The starting design was a 115-residue nanobody set against a structural protein from an Alphaportoglobovirus, possibly a single domain of it. All structures and binding outcomes here were computed, and none was measured in the lab.

Target: MQIPEENAKKFVTEIDKAPMQEKIAILKVYLQAKGVQLRDADAVFYTKFEHGKMLVQRFAFIYDNYAIMISLIGTKVVKGIIRLDQEGLKLINELFSHEEEEPNEKH

Starting nanobody: QVQLVESGGALVQPGGSLRLSCAASGFTFPIDIRRWYRQAPGKEREWVAGMVISNGRTSYEDSVKGRFTISRDDARNTVYLQMNSLKPEDTAVYYCNVVSGRFYWGQGTQVTVSS

Backbone model:
């Protein structure tokens, strides 16, 4: 499923600048256009960083014993699933927040 | 300082009951989810039960459904795990886990089910 690159860039920019509740809503529209559907999560974590000159925006959608990770690498959508065992919880903590940072967003 | 303190672990006979407690303090952000995990000797730590605080929805791992019940006391900022019809395979260290902007762990409390 494809959308024009200019429209994809617009979605990514709007996600970046929106407050958290709007980020999730815009992301879900963008994901649907990419053929990805997510049910409502119990909590959502967000972080962003630059890798080279590429903006990466990363979401973790938290469910009972798993999380769905959505990474926007520029306009590319990468979806992953993480089991929420001890190693998965440690990984999510490392990816989204450190002890010296405030949590970025809540659902 | 964030603290999670479990208590209530004990040695019990098969078929017995036990209630675990997890008191939470020092959180700056709302607690979204409270969970119980357990780790049997030589095994990985596994999810057992969870409660979404905003709406009270609970969920359980299949092997404990109908035997274990998670509940809360908001005034004491404490979550409980009522364990009934205990079996030797329930023997483990039980850990409290909290989702509040990230994941936090308690120290664990030992439950041993043996005749």
């Amino acid at each position: 499923m494809q959308i024009p690159e200019e429209n994809a860039k617009k979605f990514v920019t709007e996600i970046d600048k929106a407050p958290m509740q709007e980020k999730i809503a815009i992301l879900k529209v963008y994901l649907q256009a990419k053929g990805v559907q997510l049910r409502d999560a119990d909590a959502v974590f967000y972080t962003k960083f630059e890798h080279g000159k590429m903006l990466v925006q990363r979401f973790a959608f938290i469910y009972d014993n798993y999380a769905i990770m959505i990474s926007l690498i520029g306009t590319k959508v990468v979806k992953g699933i993480i089991r929420l065992d001890q190693e998965g919880l440690k990984l999510i903590n490392e990816l989204f927040s450190h002890e010296e940072e405030e949590p970025n967003e809540k659902h | 300082q964030v603290q999670l303190v479990e208590s209530g672990g004990a040695l019990v006979q098969p078929g017995g009951s036990l209630r675990l407690s997890c008191a939470a303090s020092g959180f700056t952000f709302p607690i979204d989810i409270r969970r119980w995990y357990r780790q049997a000797p030589g095994k990985e730590r596994e999810w057992v039960a969870g409660m979404v605080i905003s709406n009270g929805r609970t969920s359980y791992e299949d092997s404990v459904k109908g035997r274990f019940t998670i509940s809360r006391d908001d005034a004491r900022n404490t979550v409980y795990l009522q364990m009934n019809s205990l079996k030797p395979e329930d023997t483990a260290v039980y850990y409290c886990n909290v989702v509040s902007g990230r994941f936090y762990w308690g120290q664990g409390t030992q439950v041993t089910v043996s005749s």

Residues are numbered sequentially along each chain, rather than by an antibody scheme, and substitutions are always in the nanobody.

The nanobody used both its loops and its framework. In CDR3, Val99 and Phe103 met a hydrophobic patch that included the target's Phe45, Ile62, Leu89 and Ile92, while framework residues Tyr37 and Trp105 also leaned on Leu89. Nearby, Arg35 in CDR1 and Arg57 and Ser59 in CDR2 made polar contacts around the target's Asp42 and Asp64.

## Round 1: Arg102Val and Phe103Trp

Arg102 rested against the target's Asn93, and Phe103 covered the hydrophobic patch while its backbone hydrogen-bonded to Asn93. Introducing Arg102Val and Phe103Trp brought a steep decline in predicted binding. No reliable pose emerged. Tryptophan may have been too bulky, but either change could have been responsible.

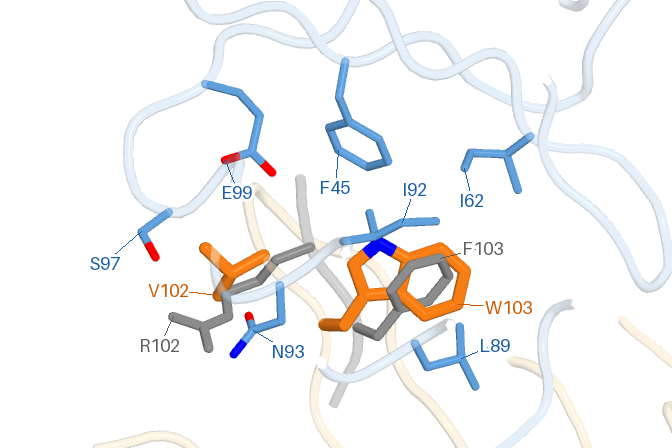
Arg102Val and Phe103Trp near the target's Phe45, Leu89 and Asn93, with old side chains gray, new ones orange and target residues blue. Here and below, any dashes link polar atoms that lie close in one sampled model; the text goes by what most predictions agree on, which may be fewer bonds.

## Round 2: Ser100Gln and Gly101Tyr

In CDR3, Ser100 had no lasting contact and Gly101 only grazed the target's Phe45. The complex bearing Ser100Gln and Gly101Tyr was predicted to be far looser than with the running best, still the starting design. Its placement was uncertain, leaving no contacts to explain the loss.

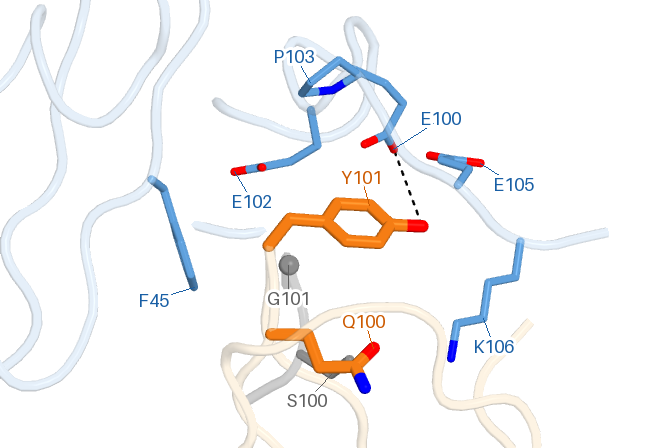
Ser100Gln and Gly101Tyr near the target's Phe45, Glu100 and Lys106.

## Round 3: Phe29Leu and Ser100Asp

Phe29 in CDR1 lay against the target's Lys106, while Ser100 had no regular partner. Upon Phe29Leu and Ser100Asp, the modelled complex formed much less readily, with no dependable pose. An added negative charge may suit this acidic surface poorly, though it was not tested alone.

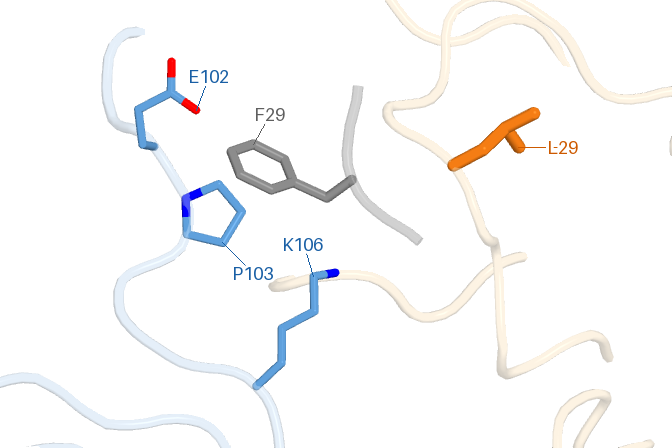
Phe29Leu near the target's Glu102, Pro103 and Lys106, with the variant laid onto the earlier design's pose.

## Round 4: Gly101Ser

This time Gly101, brushing the target's Phe45, was changed alone. The Gly101Ser variant showed a large loss of predicted affinity and could not be placed with confidence. So faint an original contact does not explain the result.

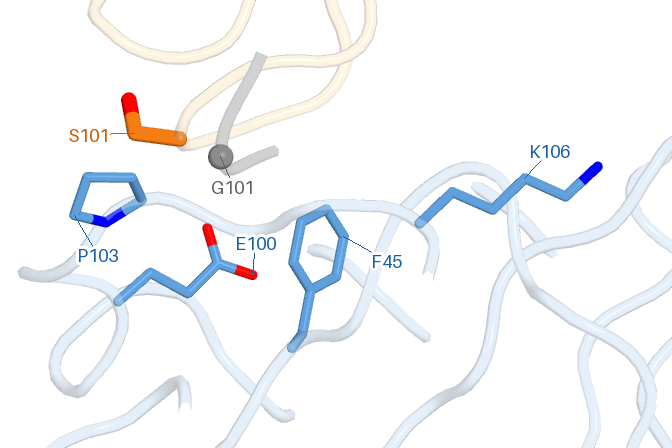
Gly101Ser near the target's Phe45, Glu100 and Pro103.

## Round 5: Asp32Gln and Phe103Gln

Asp32 in CDR1 touched the target's Ala43, and Phe103 sat on the hydrophobic patch. The bottom line on Asp32Gln with Phe103Gln was much poorer predicted binding, without a trustworthy pose. Polar glutamine is a weak substitute for an aromatic ring among oily side chains, making position 103 the likelier culprit.

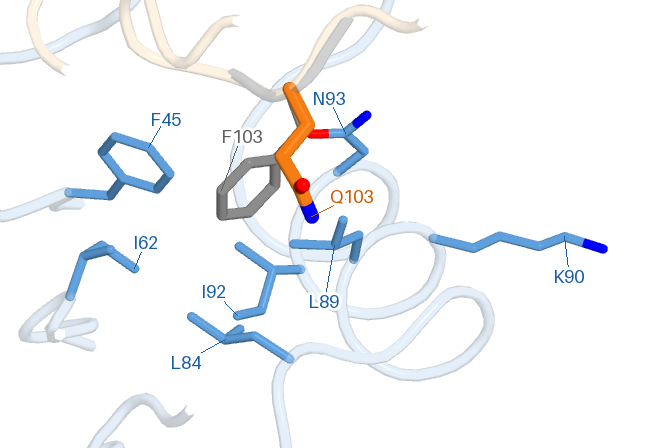
Phe103Gln near the target's Phe45, Ile62, Leu89 and Ile92, with the variant laid onto the earlier design's pose.

## Round 6: Phe29Ser, Ile33Leu and Gly101Arg

Phe29 contacted the target's Lys106, Ile33 in CDR1 met Asp42, and Gly101 skimmed Phe45. Introducing Phe29Ser, Ile33Leu and Gly101Arg gave a large improvement in predicted binding, and this became the running best.

The nanobody shifted. Leu33 stayed on the target's Asp42, while Ser29 and Arg101 had no steady partners. The nanobody's Ile31 reached Phe45, Asp32 left Ala43, and Phe103 lost both Ile62 and its backbone hydrogen bond. These contacts do not readily explain the gain, and no single substitution can take credit.

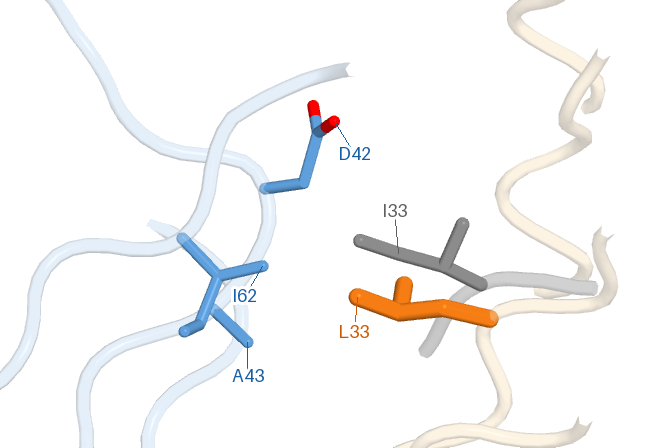
Ile33Leu near the target's Asp42, Ala43 and Ile62.

## Round 7: Arg35His

Arg35 hydrogen-bonded to the backbone of the target's Asp64. The complex bearing Arg35His was predicted to be far looser than with the running best. Histidine only grazed Tyr63 and Asp64, probably because it lacks arginine's reach. The nanobody's Ile31 also left Phe45, and hydrogen bonds gained by Arg102 and Phe103 did not compensate.

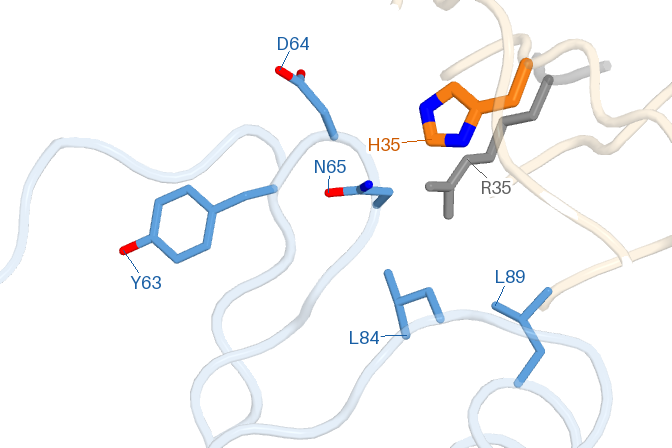
Arg35His near the target's Tyr63, Asp64 and Asn65.

## Round 8: Phe103Leu

Phe103 now lay against the target's Phe45, Leu89, Ile92 and Asn93. Upon Phe103Leu, the modelled complex formed less readily. Leucine kept the helix contacts but missed Phe45, although the nanobody's Leu33 picked up Ala43. The smaller side chain probably filled the patch less well.

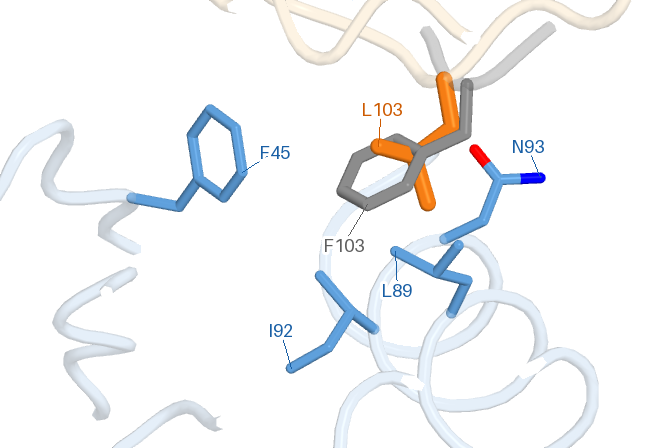
Phe103Leu near the target's Phe45, Leu89, Ile92 and Asn93.

## Round 9: Asn97Arg

Asn97, at the base of CDR3, lightly touched the target's Leu89. The Asn97Arg variant suffered a large loss of predicted affinity, and no convincing pose was found. There may be too little room here for a long side chain.

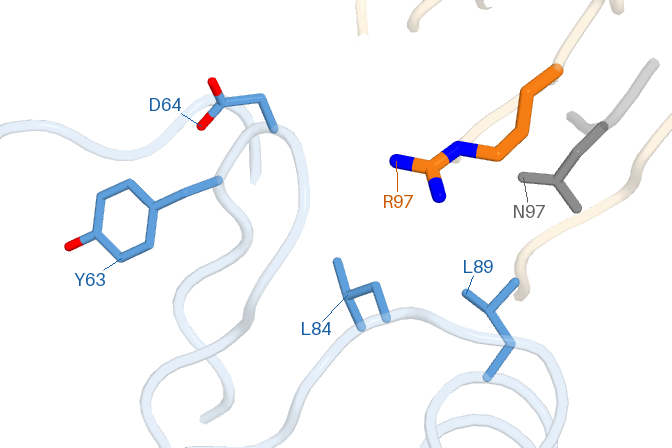
Asn97Arg near the target's Tyr63, Asp64, Leu84 and Leu89.

## Round 10: Val52Arg and Arg101Met

Val52 in CDR2 sat against the target's Asp42, and Arg101 had no consistent contact. The verdict on Val52Arg with Arg101Met was much poorer predicted binding.

Yet Arg52 formed salt bridges with the target's Asp40 and Asp42 and hydrogen-bonded to the Ala41 backbone, while Met101 brushed Phe45. The pose moved, taking the nanobody's Ile31 off Phe45 and restoring some earlier contacts. Attractive new contacts did not guarantee a better design, and they leave this loss unexplained.

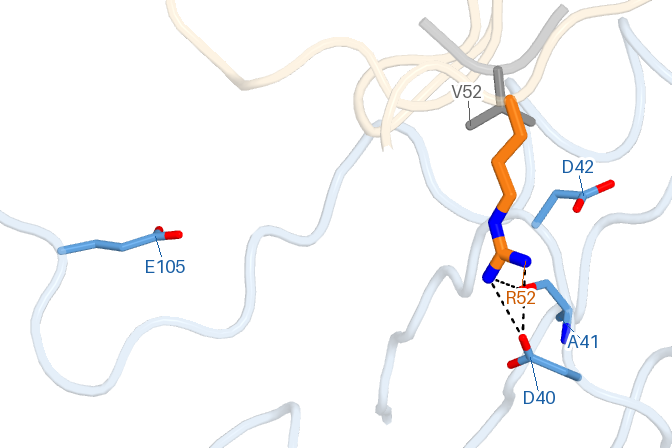
Val52Arg near the target's Asp40, Ala41 and Asp42.

## Round 11: Pro30His and Val99Leu

Pro30 in CDR1 had no stable contact, and Val99 rested on the target's Phe45. Introducing Pro30His and Val99Leu improved predicted binding, and both were carried forward.

His30 stayed clear of the target, while Leu99 reached Ile62 as well as Phe45. The nanobody's Phe103 regained Ile62 and its backbone bond to Asn93, though it and Ile31 both left Phe45. Leucine's extra reach into the hydrophobic patch is a plausible cause, but His30 may have contributed.

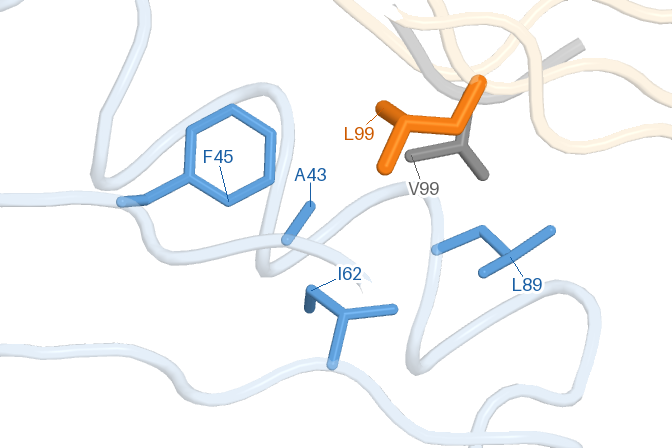
Val99Leu near the target's Phe45, Ile62 and Leu89.

## Round 12: Asn55Thr

Asn55 in CDR2 had no sustained contact with the target. The complex bearing Asn55Thr was predicted to be about as tight as with the running best. Threonine also stayed off the interface, which probably explains the indifference, and it was not kept.

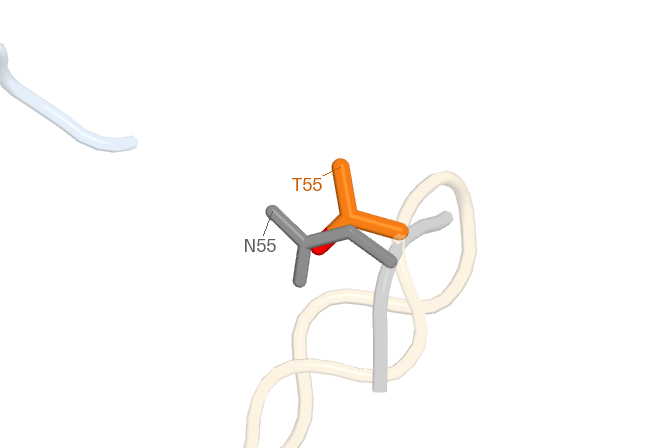
Asn55Thr, with no target residue close enough to draw.

## Round 13: Arg34Met

Arg34 in CDR1 likewise had no steady partner on the target. Upon Arg34Met, the modelled complex formed more readily, giving a new running best. Methionine made no lasting contact either, but the nanobody's Phe103 returned to the target's Phe45 and Leu99 let go of Ile62. The benefit was presumably indirect, perhaps through how the nanobody supported its loops.

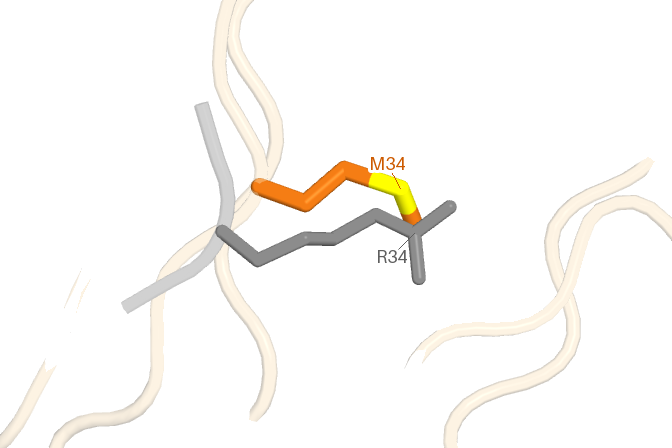
Arg34Met, with no target residue close enough to draw.

## Round 14: Asn97Met and Arg101His

Asn97 grazed the target's Leu89, and Arg101 by now formed a salt bridge with the target's Glu100. The variant with Asn97Met and Arg101His showed a large drop in predicted affinity and had no reliable pose. Crowding at position 97, loss of the salt bridge, or both could account for it.

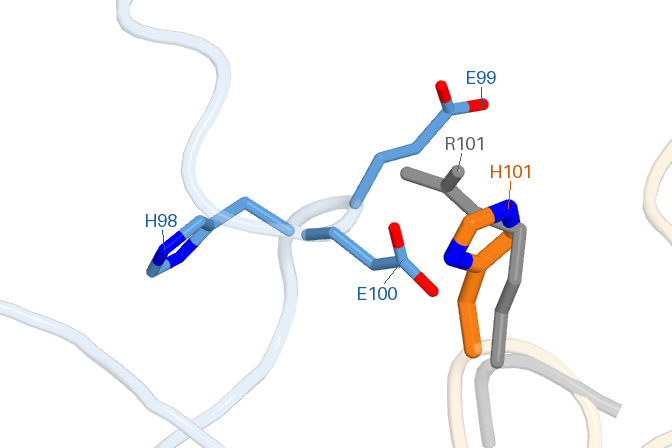
Arg101His near the target's His98, Glu99 and Glu100.

## Round 15: Arg57Tyr and Phe103Tyr

Arg57 formed salt bridges with the target's Asp42 and Asp64, while Phe103 covered Phe45, Leu89 and Ile92 and bonded to Asn93. Arg57Tyr with Phe103Tyr came down to much poorer predicted binding.

In a shifted pose, Tyr57 lay against the target's His107, with both salt bridges gone. Tyr103 kept its other contacts but lost Phe45, and the nanobody's Trp105 left Gln86. Removing the charge between two aspartates was probably costly, though the effects cannot be separated.

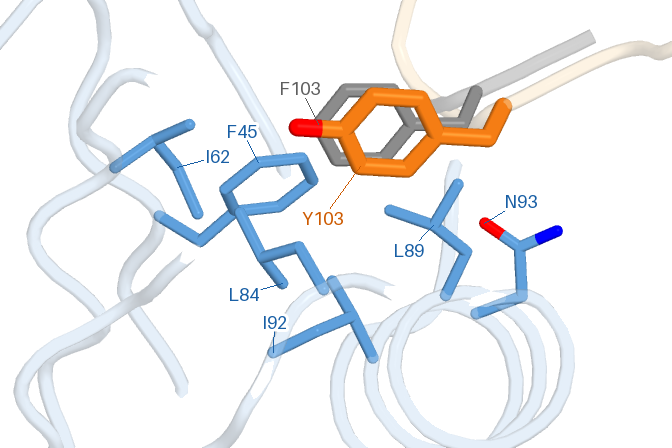
Phe103Tyr near the target's Phe45, Leu89, Ile92 and Asn93.

## Round 16: Ser54Ile

Ser54 in CDR2 made no regular contact with the target. Introducing Ser54Ile produced no real shift in predicted binding, so serine stayed. Isoleucine apparently found nothing to pack against.

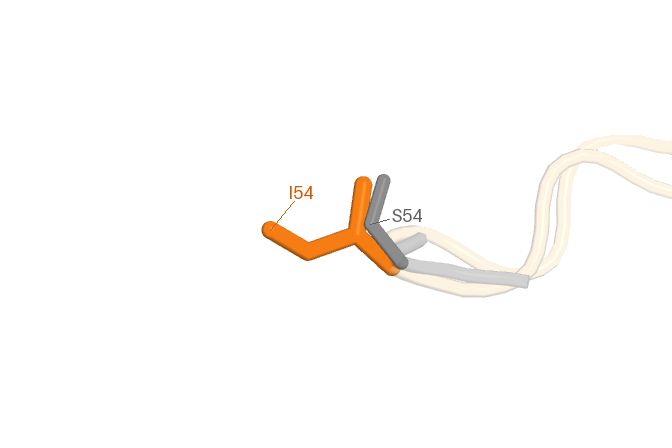
Ser54Ile, with no target residue close enough to draw.

## Round 17: Asp32Ser

Asp32 had touched the target's Ala43 at the start but no longer did. The complex bearing Asp32Ser was predicted to be little different from that with the running best, and the change was dropped. Serine found no partner either, suggesting that the charge here mattered little.

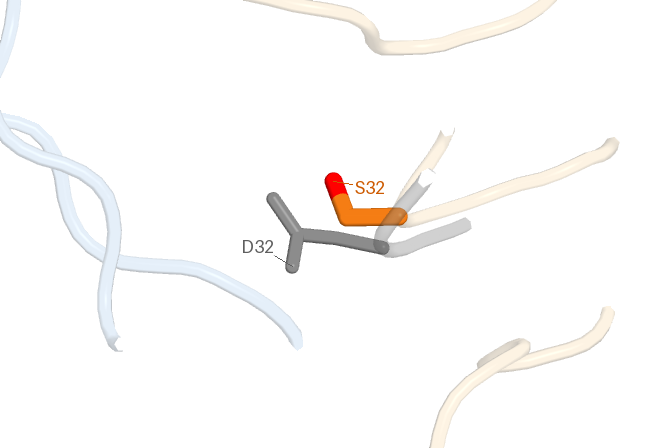
Asp32Ser, with no target residue close enough to draw.

## Round 18: Arg35Leu, Arg102His and Phe103Leu

Arg35 hydrogen-bonded to the backbone of the target's Tyr63 and Asp64, Arg102 leaned on Asn93, and Phe103 occupied the hydrophobic patch. Upon Arg35Leu, Arg102His and Phe103Leu, the modelled complex formed far less readily, with no credible pose. A leucine side chain cannot make Arg35's hydrogen bonds, and Phe103Leu had already hurt alone, so the losses may have compounded.

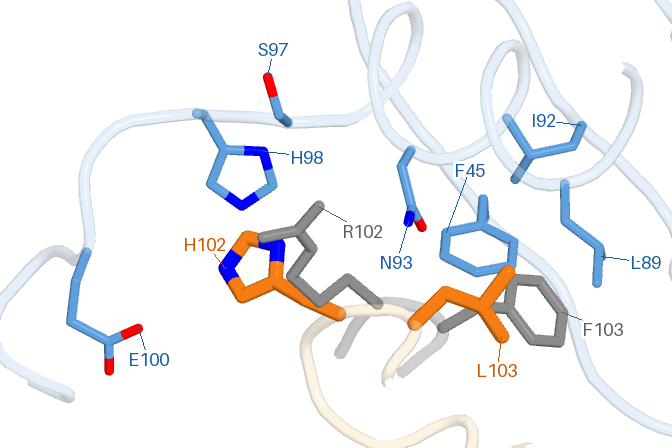
Arg102His and Phe103Leu near the target's Phe45, Leu89 and Asn93, with the variant laid onto the earlier design's pose.

## Round 19: Leu33Val, Arg57Tyr and Leu99Phe

Leu33 touched the target's Asp42, Arg57 bridged Asp42 and Asp64, and Leu99 lay on Phe45. The variant with Leu33Val, Arg57Tyr and Leu99Phe showed a large loss of predicted affinity, and its pose was unresolved. Giving up Arg57's salt bridges was again a suspect, though the other changes may have disturbed packing.

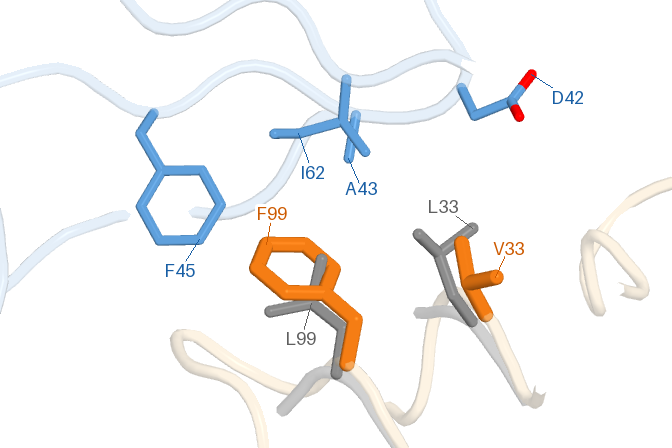
Leu33Val and Leu99Phe near the target's Asp42, Ala43, Phe45 and Ile62.

## What this target wants

The best design came from round 13 and carried Phe29Ser, Pro30His, Ile33Leu, Arg34Met, Val99Leu and Gly101Arg. It was predicted to bind far better than the start, with a confidently modelled interface.

Final nanobody: QVQLVESGGALVQPGGSLRLSCAASGFTSHIDLMRWYRQAPGKEREWVAGMVISNGRTSYEDSVKGRFTISRDDARNTVYLQMNSLKPEDTAVYYCNVLSRRFYWGQGTQVTVSS

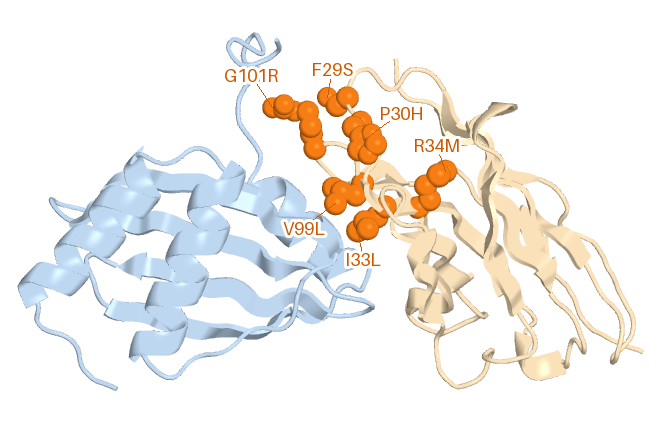
The final complex, with the target pale blue, the nanobody pale orange and side chains that differ from the start as orange spheres.

The predictions favor hydrophobic cover for the target's Phe45, Leu89 and Ile92, supplied by phenylalanine at nanobody position 103 and an aliphatic residue such as leucine at 99. Framework residues Tyr37, Arg45, Trp47 and Trp105 also carried contacts, but were never varied.

Around that patch, they favor long, positively charged side chains: Arg35 for the target's Tyr63 and Asp64 backbone, Arg57 for Asp42 and Asp64, and Arg101 for Glu100. Only Arg35 was tested by a lone replacement. Away from the interface, methionine was preferred to arginine at nanobody position 34, while 32, 54 and 55 tolerated the changes tried.

The predictions argue against replacing the nanobody's Phe103 or those three arginines, lengthening Asn97, or assuming that another salt bridge will help simply because the target is acidic.